# Tuning a minibinder against an Alcaligenaceae C40 peptidase

A histidine sits in a loop of this site, with a glutamate right beside it, offering a binder both a flat ring and a negative charge. Around it lie strands, short helices and several hydrophobic side chains. The target is a C40 family peptidase from Alcaligenaceae, possibly just one domain of the protein, and the binder is a 71-residue miniprotein. Nothing here is measured: all structures and binding effects are computational predictions.

Target sequence: MVTRQQLVDEARTWLDVPWRHLGRNRAGIDCVGLGVEVLKSLDLPWHDVPSYSSTPHAGLIAHIKQVCDPIKITDIQPGDVLVFRTAHYPFHVGMVSEKYGKLHVIHATAARRKVVEEPFAHELVGNVTHAFRIRGIE

Starting binder: MEFERAAEKTEEELAKKYPDYTVAGVVLYEDGKNGALLFVLKSKKSDERRLFAFSLREGKEPKLKEMKLEQ

This is the structural model for those sequences.
């Protein structure tokens, strides 16, 4: 059975991979792609969104619910998935991690132009709209 | 600590502003001068909860924003 640490460890193998809209490989990946590729790599059920240039937030949420269950943000743990509202794009996703005993987010972000792991702090916290837990994990 | 003091002050202000709620903090990240936490406001009269995101970046004023969580 896949553990929370295995989810985070797999996501960390993507650190510094360039951000690319609709990217799904080591040459470039986006926020949705990171989630999909992590699930694939760990042989977990996955569901991809083939096109989302104009997809509203609700459409993304429906796809996430194919493989995740909603949770309260106060229950988040490493390996959980967060959905964010952004100023220019109606959706963004990242995975919760723990580094130095403190919560972080691993995500592919256009603003940083790559996959990063950064503190779950500042504007990231206030922009969360949903929290999810991947099914089939410990 | 700068984050701790700012968080405590903000908790007191929330308790005064929302007297029908109890206020508790859940720390998400902190390193003394920077950090973030959730203030959980639980209604004294119902099961209603309100969430506020609190954050501090070194050298900046604290930020407080009520979260708009969706289902």
């Amino acid at each position: 059975m896949v553990t929370r640490q295995q989810l985070v460890d797999e996501a960390r193998t993507w650190l510094d991979v360039p951000w690319r809209h609709l990217g799904r490989n080591r040459a470039g990946i986006d926020c949705v792609g990171l989630g999909v590729e992590v699930l694939k790599s760990l042989d977990l059920p996955w569901h991809d969104v083939p096109s989302y240039s104009s997809t509203p937030h609700a459409g993304l949420i429906a796809h996430i619910k194919q493989v995740c269950d909603p949770i309260k943000i106060t229950d988040i743990q490493p390996g959980d998935v967060l959905v964010f509202r952004t100023a220019h794009y109606p959706f963004h996703v990242g995975m919760v991690s723990e580094k130095y005993g403190k919560l972080h987010v691993i995500h592919a972000t256009a603003a940083r132009r790559k996959v990063v792991e950064e503190p779950f702090a500042h504007e990231l916290v206030g922009n969360v709209t949903h929290a999810f837990r991947i099914r089939g994990i410990e | 600590m700068e984050f701790e003091r700012a968080a405590e002050k903000t908790e007191e202000e929330l308790a005064k502003k929302y007297p029908d709620y109890t206020v508790a903090g859940v720390v998400l990240y902190e390193d003394g001068k920077n950090g973030a936490l959730l203030f959980v406001l639980k209604s004294k009269k119902s099961d209603e909860r309100r969430l506020f995101a609190f954050s501090l970046r070194e050298g900046k004023e604290p930020k407080l924003k009520e979260m708009k969580l969706e289902q």

In the starting model, the binder's first strand pairs with the target's strand at K102 and L103. Binder S55 and R57 lie against that histidine, H122, while the binder's tail runs along target V128 to H130. Mutations always refer to the binder, and each trial is compared with the parent sequence, meaning the best design up to that point.

## Trial 1: V26R/A36G

V26R/A36G gives what is predicted to be a much better binder. V26, on the first strand, has no lasting contact, whereas arginine is long enough to hydrogen bond to the backbone of target T74 and I76. On the second strand, A36G gives up a methyl resting on target A121. Binder N34 now meets target H122, and the backbone of binder L56 hydrogen bonds to it, so glycine may let that loop settle closer. Credit cannot be divided, and both mutations enter the parent sequence.

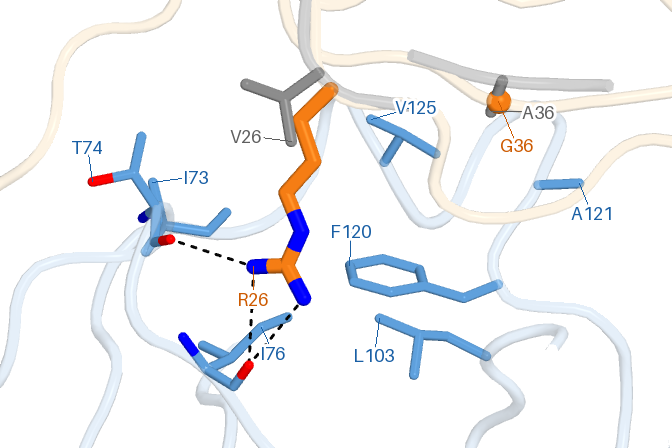
V26R and A36G near target T74, I76 and A121, with old side chains gray, new ones orange and target residues blue. These views use one predicted model apiece and draw its polar contacts as dashes; the discussion ignores those that don't recur across predictions.

## Trial 2: R26W/N34H/E70K

Versus the parent sequence, R26W/N34H/E70K is predicted to bind far worse. No reliable pose emerges, so only the old contacts can guide us. Tryptophan would struggle to copy arginine's bonds to the target backbone, N34H alters a neighbor of target H122, and E70K reverses a charge beside target H130. Any of these could be responsible.

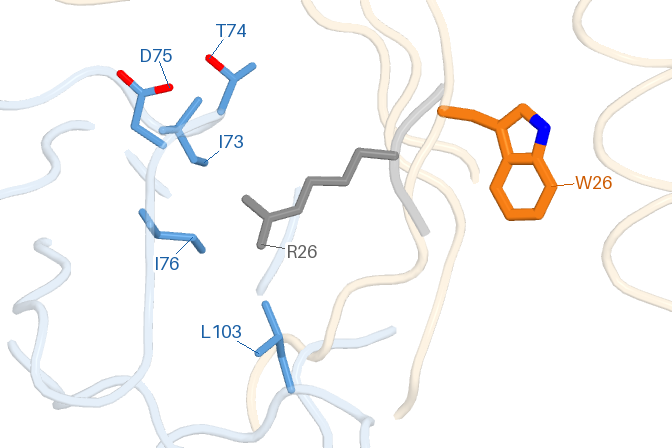
R26W laid onto the earlier design's pose, near target T74 and I76.

## Trial 3: R26V/Y29F/G36S

When R26V/Y29F/G36S is modeled, the complex is destabilized. Valine again fails to engage the target, and F29 keeps only target K102 from the tyrosine's patch. S36 touches target A121 and hydrogen bonds to the H122 backbone, while binder S55 and K65 gain hydrogen bonds too. However, binder L28 and E30 lose their backbone bonds to target L103 and K102, and N34 leaves H122. The gains apparently cannot pay for the loosened strand pairing.

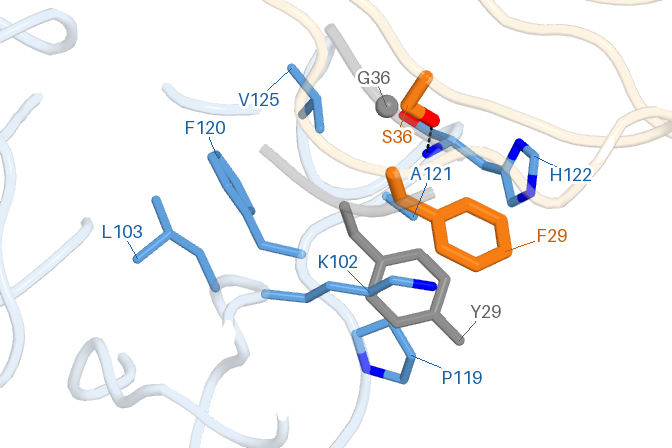
Y29F and G36S near target K102, A121 and H122.

## Trial 4: Y29K/E30M/Q71L

Y29K/E30M/Q71L comes out as a much worse binder in the prediction, with no dependable placement. Y29 normally covers target K102, H104, P119 and A121; lysine removes that ring and brings a positive charge toward K102. E30M changes the adjoining residue, whose backbone bonds to K102, and Q71L alters the barely engaged terminus. Disruption of the first strand's contacts is a plausible cause.

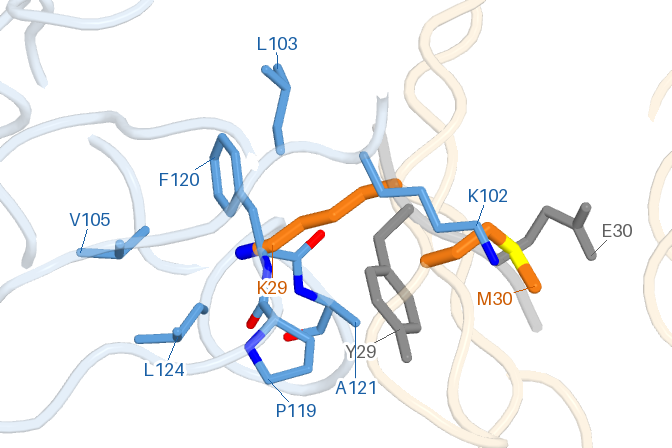
Y29K and E30M laid onto the earlier design's pose, near target K102, P119 and A121.

## Trial 5: N34D/V40I

Compared with the parent sequence, N34D/V40I is expected to bind far worse. The contacts do not explain it: D34 still lies against target H122, and I40, on the second strand, makes fuller contact with target T74 than valine does. An added negative charge in the neighborhood of target E123 might be unfavorable, but that is a guess.

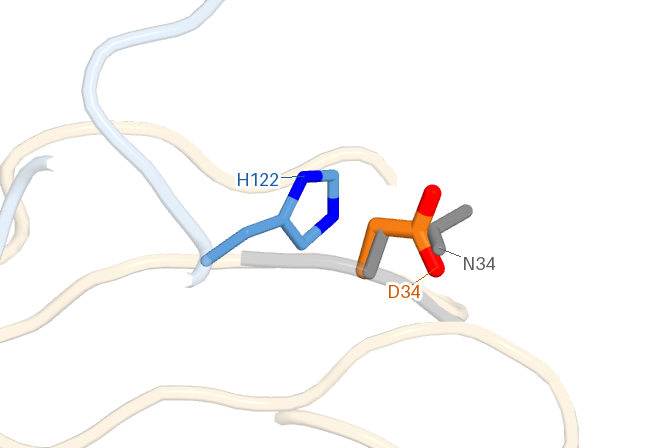
N34D beside target H122.

## Trial 6: R26T/E58K/L69V

Modeling R26T/E58K/L69V strongly destabilizes the complex, leaving its geometry uncertain. Threonine is probably too short for arginine's bonds to target T74 and I76, and valine shortens the tail residue that rests on target I73 and T129. E58K reverses a loop charge with no persistent partner. Trimming two contacting side chains together may be too much.

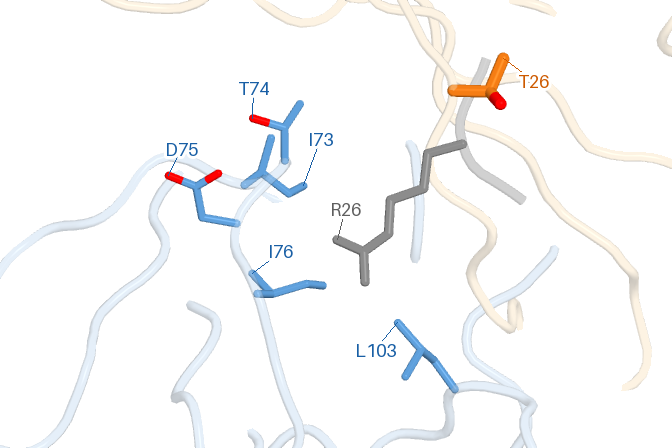
R26T laid onto the earlier design's pose, near target T74 and I76.

## Trial 7: R5E/A24S/L51I

R5E/A24S/L51I yields a better predicted binder, though the contacts offer no reason. Position 5 in the helix and position 24 on the first strand stay out of steady contact, and I51 only grazes target I73 and T74, as leucine does. Beta-branched isoleucine suits strands, so the benefit could lie in the binder's own fold. All three mutations are carried forward.

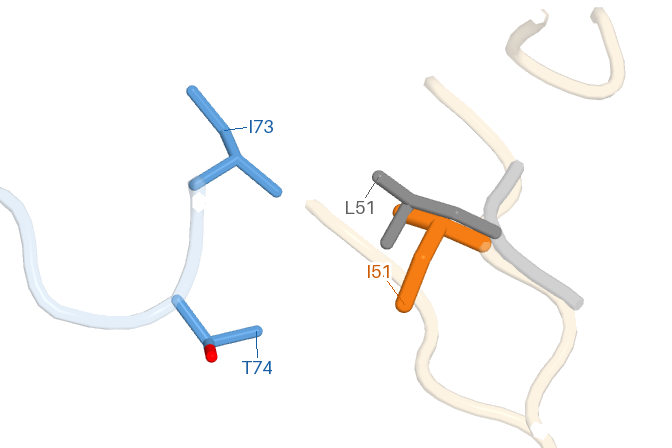
L51I near target I73 and T74.

## Trial 8: T10S/R49E/F54V

Against the updated parent sequence, T10S/R49E/F54V is predicted to bind about equally well. R49E, on the third strand, removes a positive charge close to target K72, although the glutamate hardly reaches that lysine. Positions 10 and 54 have no regular target contact before or after. Binder N34 and R57 gain hydrogen bonds to target H122, and I51 settles against target I73, without a net benefit. The parent sequence stays.

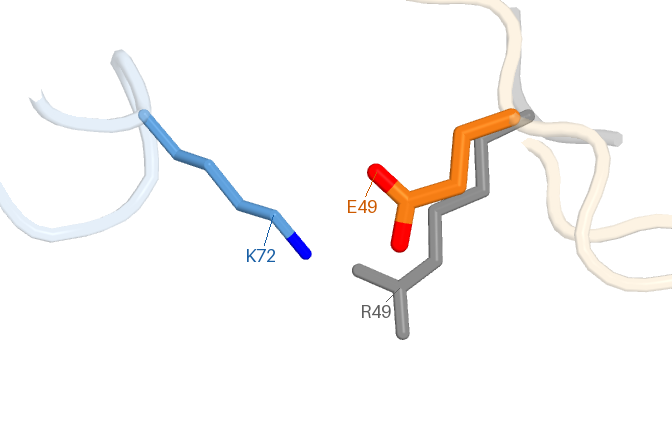
R49E near target K72.

## Trial 9: R57Y/L69Y/Q71R

With R57Y/L69Y/Q71R, the modeled complex is strongly destabilized. Y69 spreads over target K72, I73 and T129 to A131, adding hydrogen bonds to the backbone but leaving V128. R71 trades a backbone bond to target K65 for contact with target K72. Y57 still covers target H122 but cannot form arginine's salt bridge with E123. That lost charge pair is a reasonable suspect, and a busier tail evidently does not guarantee improvement.

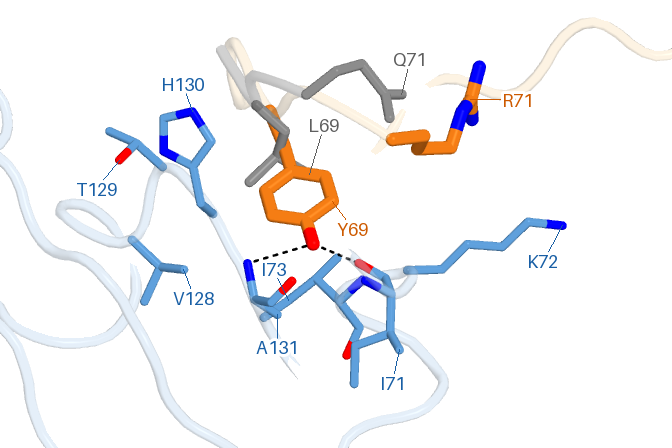
L69Y and Q71R near target K72, I73, V128 and T129.

## Trial 10: E5R/N34D/L69V

E5R/N34D/L69V makes a worse binder by prediction. E5R undoes a helix mutation from trial 7, away from the interface, and D34 keeps its contact with target H122. The shorter V69 holds target I73 and T129 but loses V128, and binder Q71 releases target K65. A looser tail could explain this, though N34D also features in the unfavorable trial 5.

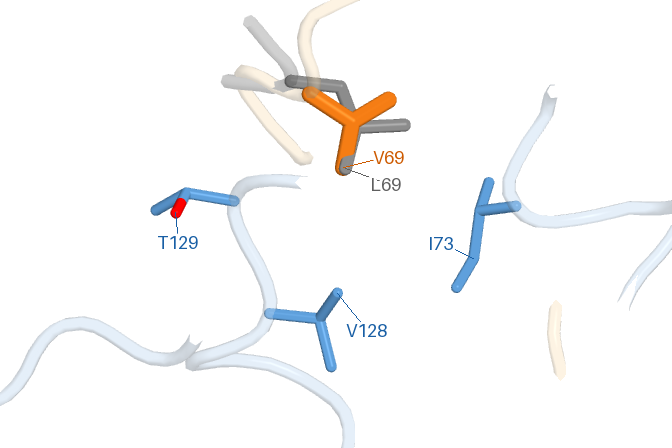
L69V near target I73, V128 and T129.

## Trial 11: N34L/R57E/L69F

Relative to the parent sequence, N34L/R57E/L69F is computed to bind far worse, and the model cannot place it convincingly. R57E turns the partner of target E123 into a like charge, the clearest chemical objection. N34L also removes a polar group beside target H122, while L69F puts a rigid ring where leucine fits among target I73, V128 and T129.

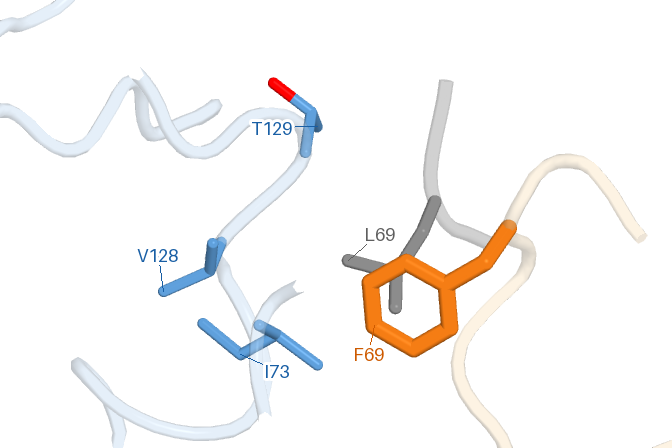
L69F laid onto the earlier design's pose, near target I73, V128 and T129.

## Trial 12: R26N/S55D

When R26N/S55D is modeled, the complex is greatly destabilized and has no trustworthy pose. Asparagine can donate hydrogen bonds but lacks arginine's reach toward target T74 and I76. S55D, on the third strand, replaces a small neutral contact of target H122 with an acid, which target E123 next door might repel. The two effects cannot be separated.

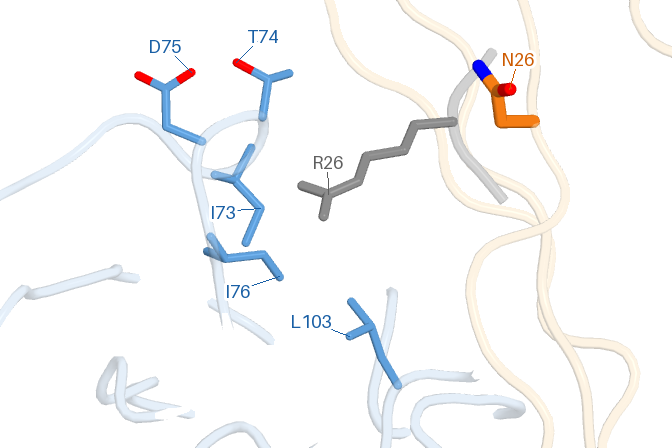
R26N laid onto the earlier design's pose, near target T74 and I76.

## Trial 13: R26F/L28M/L69N

R26F/L28M/L69N is a much worse binder according to the model. F26 swaps hydrogen bonds for packing against target T74, I76 and L103, and M28 preserves the strand pairing and its contacts with target F120 and V125. The visible damage is mostly in the tail: polar N69 leaves its largely hydrophobic site, binder E70 unpairs from target T129, and binder Q71 loses target K65. This points toward L69N, without isolating it.

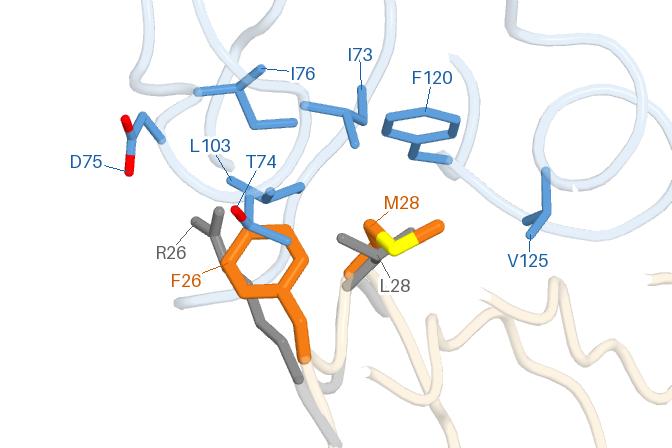
R26F and L28M near target T74, I76, L103, F120 and V125.

## Trial 14: R26T/L56Y/E58K

Next to the parent sequence, R26T/L56Y/E58K is predicted to bind far worse. T26 makes no lasting contact in place of arginine's hydrogen bonds. Y56 only brushes target H122, losing the backbone bond that L56 makes, perhaps because the larger side chain shifts the third strand. Position 58 remains unengaged. The binder thus lets go at two separate parts of the site.

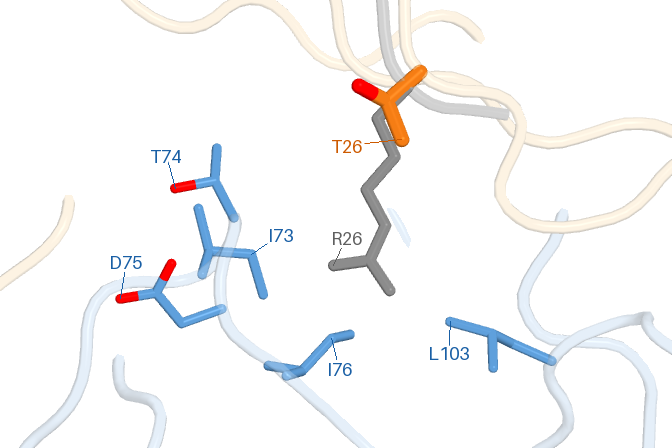
R26T near target T74 and I76.

## Trial 15: E12K/R26L/Y29F

Modeling E12K/R26L/Y29F leaves the complex about as stable as before. L26 rests against target T74 instead of hydrogen bonding, so arginine is not indispensable. F29 retains the whole patch of target K102, H104, P119 and A121, suggesting that the ring matters more than the hydroxyl and that Y29F alone does not explain trial 3. E12K, in the helix, has no steady contact. These mutations are not kept.

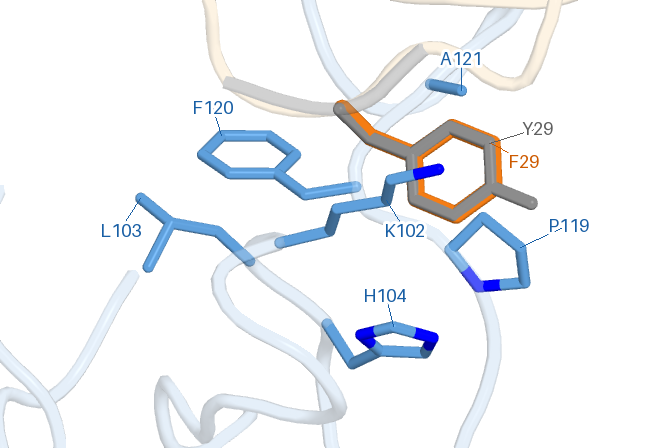
Y29F near target K102, H104, P119 and A121.

## Trial 16: L38V/K65R/K68I

L38V/K65R/K68I produces a much worse predicted binder, with no well-defined pose. Valine shortens the second-strand contact with target I73. Binder K65 hydrogen bonds to the backbone of target G126, where arginine's broader tip may fit poorly, and binder K68 only skims target T129. Even conservative-looking mutations can accompany a large loss, and the cause here is unresolved.

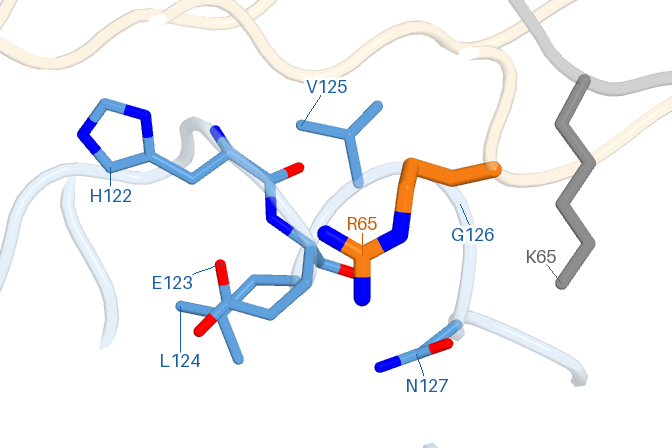
Binder K65R laid onto the earlier design's pose, near target G126 and N127.

## Trial 17: R57Q/K65F/E70N

Versus the parent sequence, R57Q/K65F/E70N is expected to bind far worse. Each new side chain keeps a packing contact while a polar interaction disappears. Q57 loses the salt bridge to target E123, F65 the hydrogen bond to target G126, and N70 the backbone pairing with target T129. Binder L56 and Q71 lose their backbone bonds too. Simply touching the same surface seems insufficient.

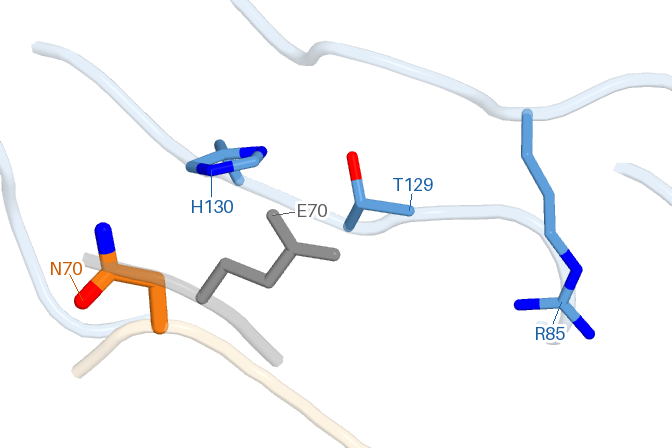
E70N near target R85, T129 and H130.

## Trial 18: L28I/G36H/K65Y

Once L28I/G36H/K65Y is modeled, the complex is severely destabilized, with no credible arrangement. Histidine adds a ring where glycine lies near target F120, A121 and V125, so crowding is plausible. L28I moves a branch next to the backbone that pairs with target L103, and K65Y removes the amine available to target G126.

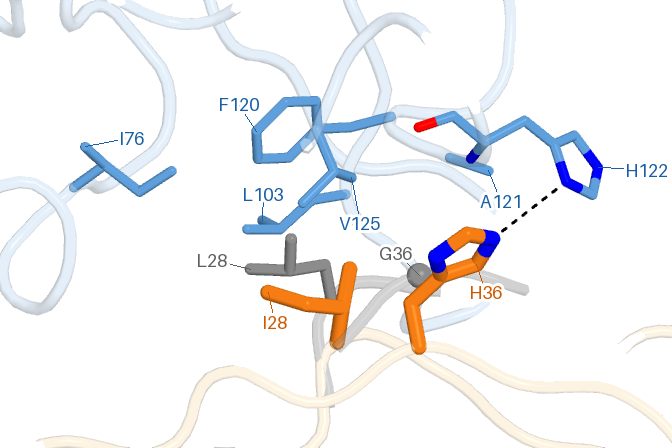
L28I and G36H laid onto the earlier design's pose, near target L103, F120, A121 and V125.

## Trial 19: E2T/L37M/R49E

E2T/L37M/R49E gives a better predicted binder. Position 2 has no steady target contact, and M37 only grazes target V125, like the leucine before it. R49E removes the like charge near target K72, and binder R26 now also leans against target I76. Charge relief may help, but R49E is also part of the neutral trial 8, so it cannot take sole credit. All three mutations are kept.

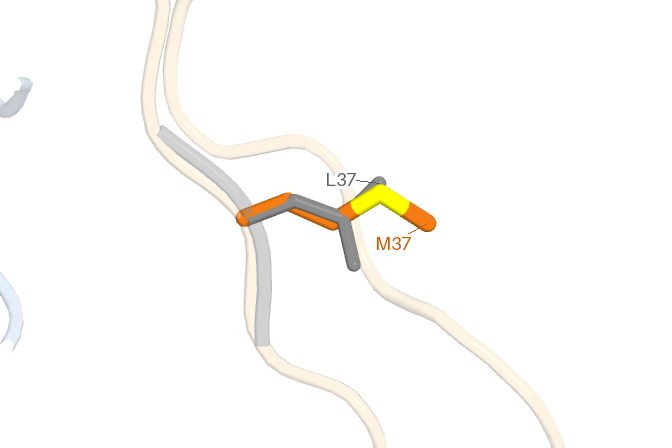
L37M, with no target residue close enough to be drawn.

## The resulting design

The best design comes from trial 19 and carries E2T/R5E/A24S/V26R/A36G/L37M/R49E/L51I. It is predicted to bind far better than the starting binder, with a confidently modeled interface.

Final binder: MTFEEAAEKTEEELAKKYPDYTVSGRVLYEDGKNGGMLFVLKSKKSDEERIFAFSLREGKEPKLKEMKLEQ

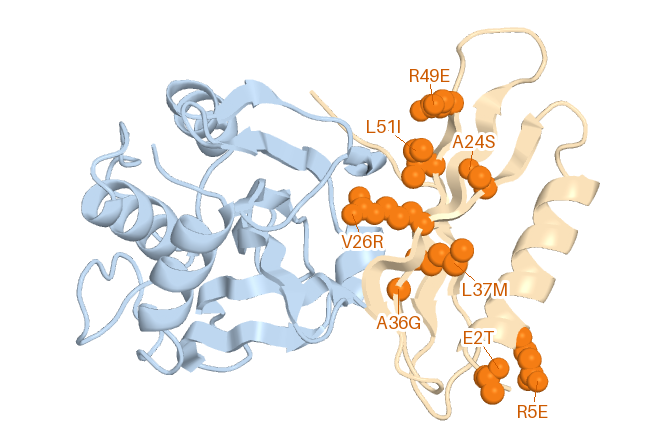
The whole final complex, with the target pale blue, the binder pale orange and side chains that differ from the start as orange spheres.

## What this target wants

Every trial combines mutations, so these preferences are inferences. The predictions favor a first strand paired with target K102 and L103, with leucine at binder position 28 against target F120 and V125, and an aromatic ring at 29. At 26 they favor arginine reaching the backbone of target T74 and I76. Leucine appears tolerable there, while the other replacements occur only in poorer designs.

Around target H122, the favored binder has a neutral N34, small residues at 36 and 55, backbone bonds from G35 and L56, and R57 paired with target E123. Further along, it uses L38 and I51 against target I73, K65 bonded to target G126, and L69 among target I73, V128 and T129, beside the backbone pairing of binder E70.

The predictions argue against acids at binder positions 34, 55 and 57, bulk at 36 or 56, lysine at 29, and replacing K65 or L69. Above all, they disfavor extra packing that comes at the cost of the salt bridge or the backbone pairing.